# Interface replacements in a minibinder against a LexA repressor DNA-binding domain-containing protein

The target was a LexA repressor DNA-binding domain-containing protein from Pseudomonadota.

Target sequence: MSERARIVMGMLNAAAERNDFCPSNSLIATAIGAASMSAGANIISFLEINGMIKVERSRKSRVVTIRETGKRTRGSIAKTINPACRTPSSAWNARRDAILMEAIANELDFEQAAKLIGCCPEQGAARFDYLRSTMGAQAA

Starting binder sequence: SLEELAKMFKKFKKSDESEQFIIFFDYIFKYREVKLELEDNKDPDDKKLLKEFKKAMKEMLKKYIKVKFKKAGDNGPYNFTFSLFKN

All structures and binding effects described here were computed, and none was measured.

## F24K + Y64M + F69M

With F24K + Y64M + F69M, the binder was far less likely to bind, by the model, than the starting design, which remained the baseline. Binder F24 and Y64 had both rested against target M101, while F69 had covered target A94, R95 and A98. The new design could not be placed reliably. Removing aromatic cover from this target helix was a plausible cause, although no single replacement could be blamed.

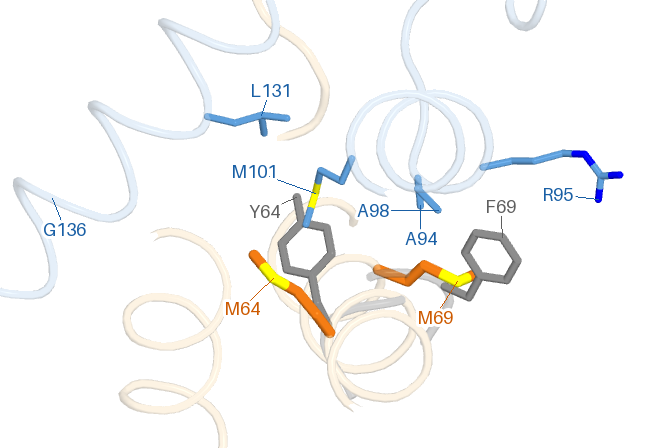
F69M and Y64M near target A94, R95, A98 and M101, with old side chains in gray, new ones in orange and target residues in blue. Only one of the repeated predictions is pictured each time, with dashes for its possible hydrogen bonds; some don't hold up in repeat predictions, and the text doesn't count them.

## F25V + F29Y + L36D + F80H

The modelled interface deteriorated sharply with F25V + F29Y + L36D + F80H, and the set was discarded. In binder helix 2, F25 had lain against target M101, F128, L131 and R132, F29 against I49, N50, F128 and R132, and L36 against N42, I43 and F46. Binder loop residue F80 had touched target E102. No dependable complex emerged, perhaps because smaller or more polar side chains suited these largely hydrophobic surfaces poorly.

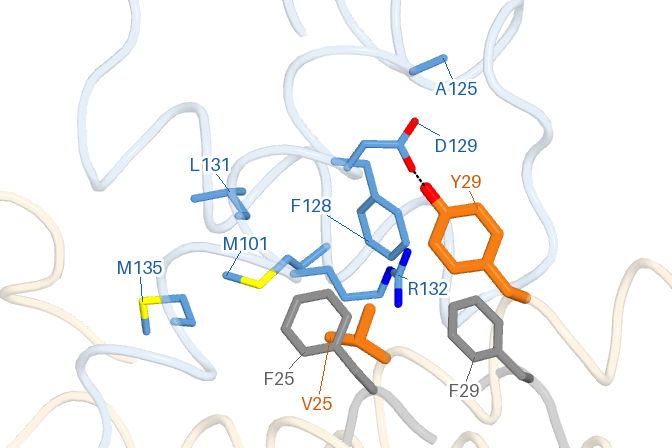
F29Y and F25V with target M101, F128, L131, R132 and M135.

## D40N + K71R + G76V + F82K

D40N + K71R + G76V + F82K was predicted to diminish binding and was not kept. Neutral N40 gave up a salt bridge to target R4. Binder F82 had nestled among target E102, A103, N106, L108 and L116, with its backbone hydrogen-bonded to E102, whereas K82 found no lasting partner. Binder V76 also made no steady contact, and R71 reached target A139. The lost salt bridge or the charge introduced at a partly nonpolar site may have been responsible.

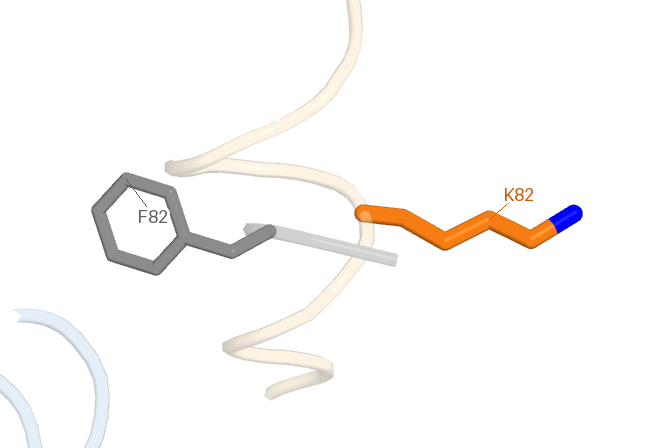
F82K, with the old binder superimposed on the new pose and no target residue near enough to draw.

## K58E + F82R

By the model, K58E + F82R left the binder less likely to bind, so the baseline stood. Binder position 58 had no persistent target contact before or after. R82, like lysine before it, abandoned the site around target A103, L108 and L116 and lost the backbone hydrogen bond to E102. This suggested that position 82 tolerated positive charge poorly, though an indirect effect of K58E remained possible.

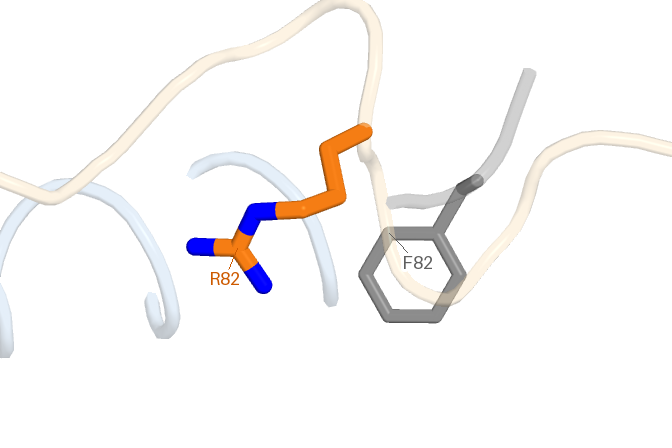
F82R, with the old binder overlaid on the new pose and no target residue within drawing range.

## I22Y + K68W

A large loss of binding was predicted for I22Y + K68W, and the pair was dropped. Binder I22 had touched target M135. K68, in binder helix 3, had formed a salt bridge with target D97 while lying near the like charge of target R127. The bulky rings may have crowded this region, but the new placement was too uncertain to show it.

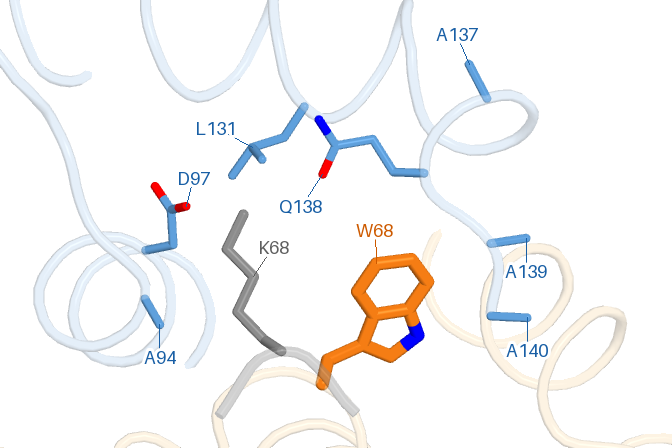
K68W with target A94, D97, L131 and A137 through A140.

## Y78N + F82I

The modelled interface held about level with Y78N + F82I, and the baseline was retained. Binder Y78 had covered target A98 and I99 and hydrogen-bonded to E102, all of which N78 lost. I82 left the phenylalanine's site and only grazed target A98, I99 and E102. The contacts did not explain why these losses cost so little. The result did suggest that vacating the F82 site was not enough to account for the lysine and arginine outcomes.

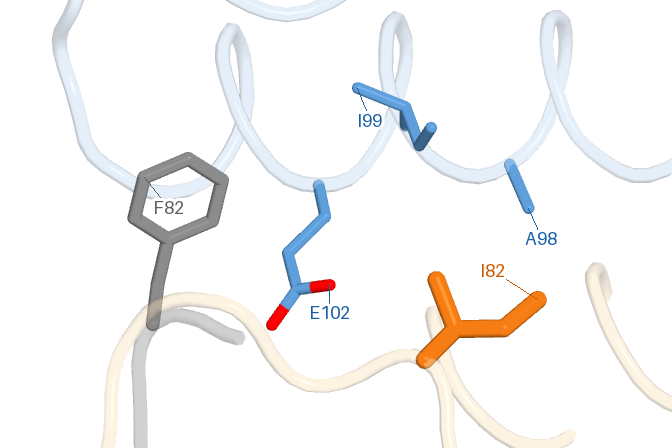
F82I near target A98, I99 and E102, with the old binder superimposed on the new pose.

## L36R + E37L

L36R + E37L made binding far less likely in the model and was not carried forward. Binder L36 had sat against target N42, I43 and F46, and E37 against target S2. No reliable arrangement was found for the new design. Arginine would have brought a charge to a hydrophobic patch close to the positive target R4, and the earlier design containing L36D was also consistent with a need for a nonpolar residue here.

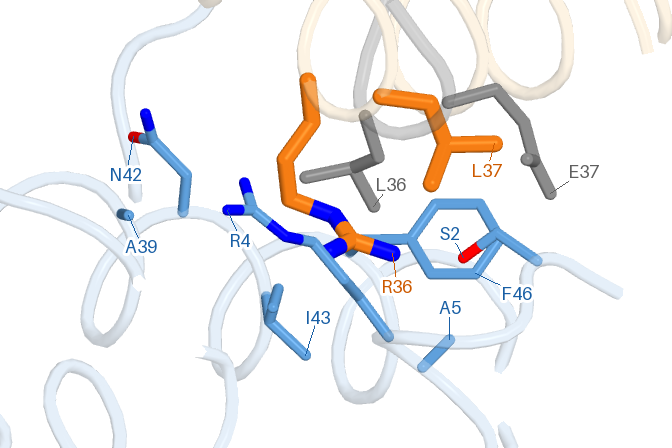
L36R and E37L laid onto the earlier design's pose, near target S2, R4, N42, I43 and F46.

## E17K + Y64P

With E17K + Y64P, the modelled interface deteriorated severely, leaving the baseline unchanged. Binder E17 had made no steady target contact, whereas Y64 had touched target M101 and G136. The new complex was poorly defined. Proline lacks the backbone amide hydrogen that helices rely on, so it may have distorted binder helix 3 as well as removing an aromatic contact.

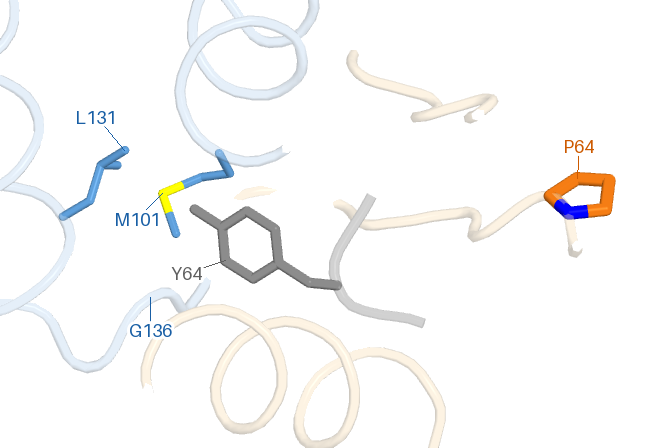
Y64P laid onto the earlier design's pose, beside target M101, L131 and G136.

## E33D + L36I

E33D + L36I was predicted to boost binding, and this design became the baseline. The shorter D33 stayed against target M1 and F46 and added hydrogen bonds to the backbone and side chain of target S2. I36 preserved the nonpolar contact with target I43 and F46, exchanged N42 for R4, and hydrogen-bonded to R4 through its own backbone.

Both replacements kept their chemical class while changing shape, which apparently fitted the target's N-terminus better. Their contributions could not be separated.

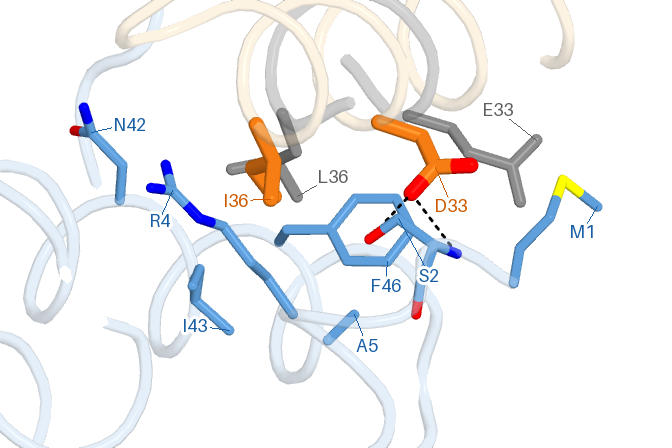
L36I and E33D with target M1, S2, R4, I43 and F46.

## R32M + T81I

Adding R32M + T81I to the new baseline was predicted to diminish binding greatly, and neither was kept. Binder R32 had hydrogen-bonded to target S45 and to the backbone of target I104 and L108. M32 touched target F46 and I49, but its side chain could donate no such bonds. In the binder loop, I81 traded hydrogen bonds with target E102 for packing against A98, I99 and E102, and neighbouring F82 lost its backbone bond to E102. Nonpolar contact seemed a poor substitute for these polar links.

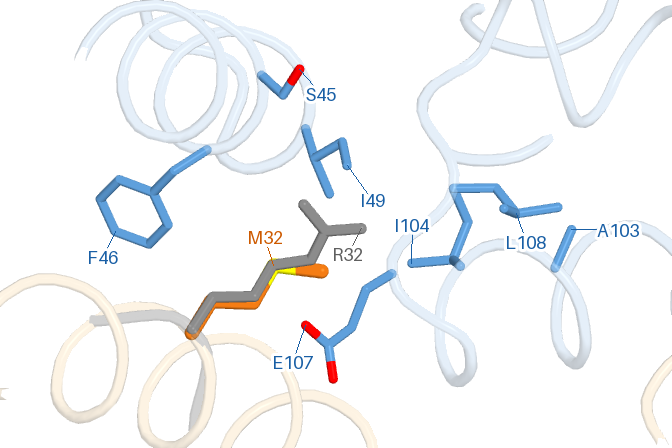
R32M among target S45, F46, I49, I104, E107 and L108.

## R32T + D33W + F80H + F82H

The design carrying R32T + D33W + F80H + F82H was much less likely to bind, by the model, and was set aside. With no trustworthy complex, only the former contacts offered clues. Threonine was probably too short to link target S45, I104 and L108 as binder R32 had, and tryptophan was unlikely to reproduce the bonds from binder D33 to target S2. The histidines also altered the binder loop beside target E102.

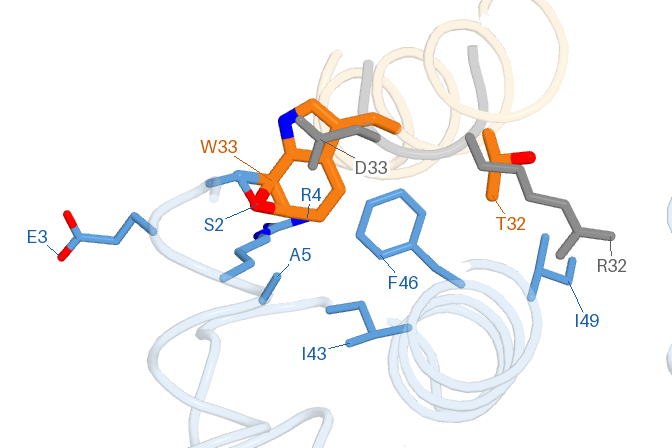
D33W and R32T with target S2, R4, I43, F46 and I49.

## F25D + R32W + I65L + T81L

F25D + R32W + I65L + T81L caused a steep deterioration of the modelled interface and was rejected. The binder had no well-defined position on the target. Aspartate put a charge where binder F25 had met target M101, F128, L131 and M135, while tryptophan removed the hydrogen-bonding guanidinium of R32. Either could have been costly, obscuring any effect of I65L beside target A98 or T81L beside target E102.

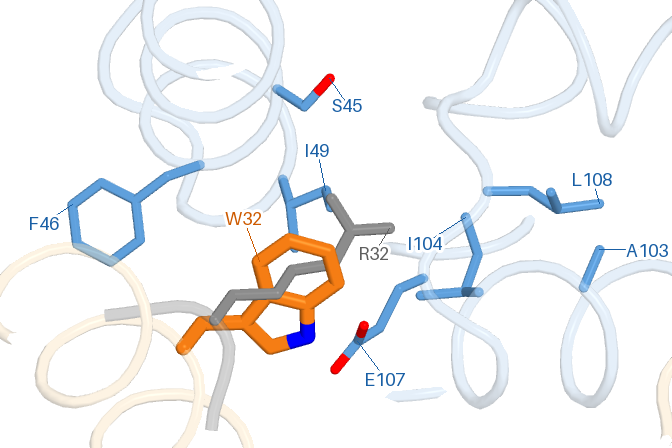
R32W with target S45, F46, I49, I104, E107 and L108.

## F25K + F29A

Predicted binding fell heavily with F25K + F29A, so the baseline stayed in place. The binder's F25 and F29 rings had together spanned a target surface running from I49 and N50 through F128 and R132 to M101 and M135. No credible pose remained. Charged lysine and small alanine presumably could not bury this mostly hydrophobic stretch.

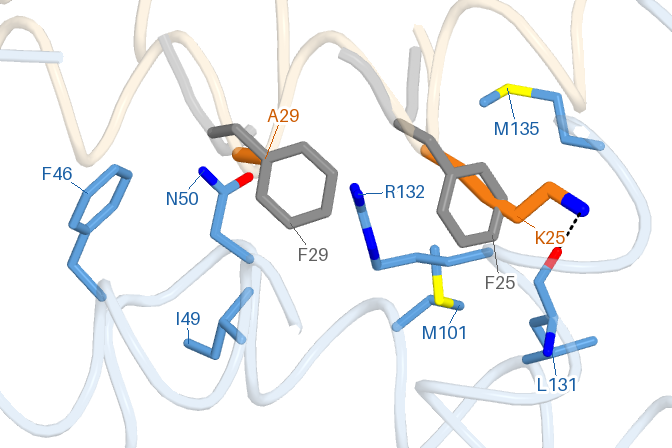
F25K and F29A near target I49, N50, M101, L131, R132 and M135.

## I22P + F29L + K68L

The modelled interface improved with I22P + F29L + K68L, and all three replacements entered the baseline. Binder P22 maintained the contact with target M135. L29 kept target I49 and N50, released F128 and R132, and gained F46. L68 lost the salt bridge to target D97 and only brushed that helix, but it also removed a positive charge near target R127. Elsewhere, binder I28 reached target I104, and R32 gained a hydrogen bond to the backbone of target E107.

Better seating of binder helix 2 or relief of charge repulsion could have explained the gain. Proline in a helix was evidently tolerable at position 22.

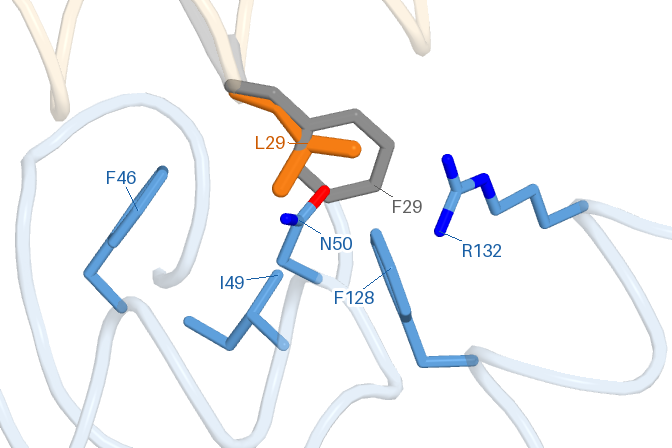
F29L with target F46, I49, N50, F128 and R132.

## M57R + F80Y + T81I

M57R + F80Y + T81I left predicted binding essentially unchanged and was not adopted. Binder R57 stayed against target A105, hydrogen-bonded to its backbone and formed a salt bridge with target E107, but binder K54 lost its own bridge to E107. Y80 no longer held contact with target E102, and I81 lost its backbone bond to that residue. The gains and losses may have cancelled. Tolerance of T81I here pointed to R32M as the likelier cause of the earlier R32M + T81I result.

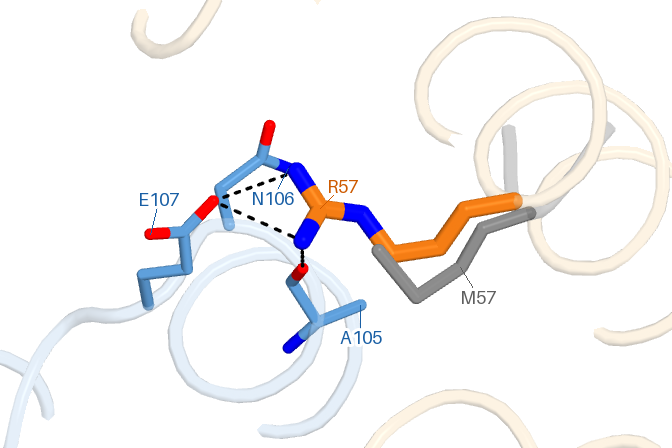
M57R beside target A105, N106 and E107.

## N41T + Y64F + K71R + F82L

With N41T + Y64F + K71R + F82L, the binder was more likely to bind, by the model, and this became the baseline. Binder L82 reproduced the contacts of phenylalanine with target E102, A103, N106, L108 and L116, including the backbone hydrogen bond. F64 remained against target M101 and M135, so the tyrosine hydroxyl appeared dispensable. T41 had no lasting target contact, and R71 only skimmed target M135.

Elsewhere, binder P22 gained contact with target Q138, and binder R32 with target I49. Because the replaced positions changed their contacts so little, the source of the improvement was unclear.

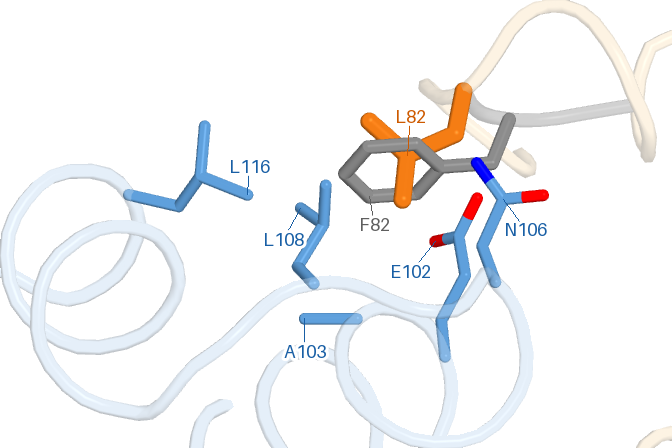
F82L among target E102, A103, N106, L108 and L116.

## F25L + K54S

F25L + K54S was predicted to diminish binding drastically and was discarded. Binder F25 had engaged target M101, F128, L131, R132, M135 and G136, while K54 had hydrogen-bonded to target N106 and paired with E107. The new design could not be positioned with confidence. Even hydrophobic leucine may have been unable to replace the ring, in line with the valine, aspartate and lysine designs, although losing the K54 interactions could also have mattered.

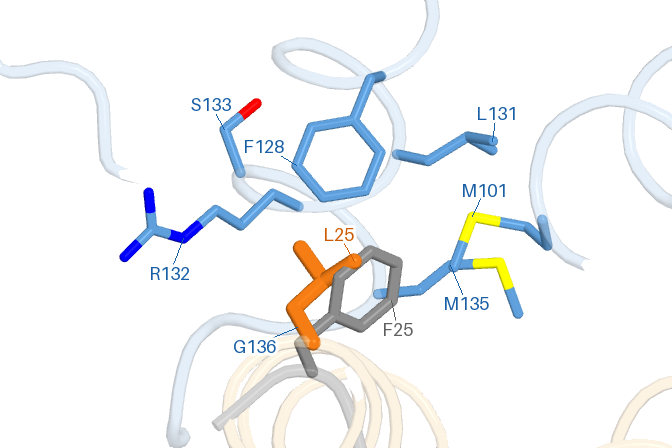
F25L laid onto the earlier design's pose, with target M101, F128, L131, R132 and M135.

## F21I + P22T + R32Q + E37H

The modelled interface deteriorated with F21I + P22T + R32Q + E37H, and the baseline was kept. Binder Q32 touched target F46 but lacked the hydrogen bonds of arginine to target S45, I104 and L108. I21 lay against target M135 and G136, T22 bonded to the backbone of target A137, and H37, like E37, scarcely reached target S2. Binder F25 also lost contact with target M135 and G136. The new interactions apparently did not offset the losses at positions 32 and 25.

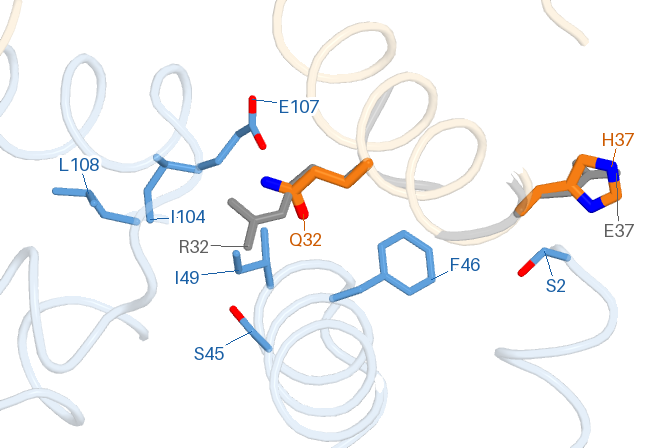
R32Q and E37H with target S2, S45, F46, I104, E107 and L108.

## E33D + L36I + I22P + F29L + K68L + N41T + Y64F + K71R + F82L

The best design overall combined these retained replacements. By the model, it was far more likely to bind than the starting design, and its interface was predicted with confidence.

Final binder sequence: SLEELAKMFKKFKKSDESEQFPIFFDYILKYRDVKIELEDTKDPDDKKLLKEFKKAMKEMLKKFIKVLFKRAGDNGPYNFTLSLFKN

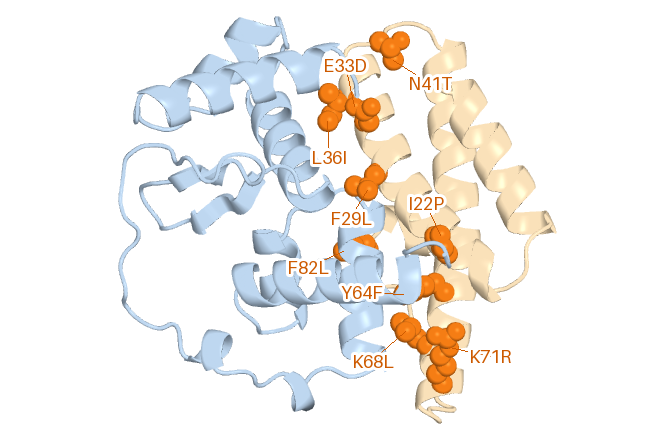
The whole final complex, with the target in pale blue, the binder in pale orange and side chains that differ from the start as orange spheres.

## What the predictions favored

Binder helix 2 appeared to carry the core of the interface. The predictions favored phenylalanine at 25, against target M101, F128, L131 and M135, and arginine at 32, linking target S45 to the backbone of I104 and L108. Every design that replaced either fared worse, although each also carried other changes. The preferred helix also had leucine at 29 and isoleucine at 36 on the hydrophobic patch around target F46, and a short hydrogen-bond acceptor, aspartate, at 33 beside target S2.

Around this core, the favored design placed nonpolar binder residues 24, 57, 61, 64, 65 and 69 along the target helix from A94 to A105. Binder K35 and K54 paired with target E107, D40 with target R4, and D74 with target R95. The binder's C-terminal loop hydrogen-bonded to target E102, with leucine or phenylalanine at 82 filling the site by target L108 and L116, though some loop contacts could be lost at little predicted cost.

With the caution that replacements were always tested in groups, the predictions argued against shrinking binder F25, replacing R32, placing charges at 25, 36 or 82, and introducing tryptophan at 33 or 68 or proline at 64. They mostly favored modest changes of shape that preserved hydrophobic cover and the hydrogen bonds of R32.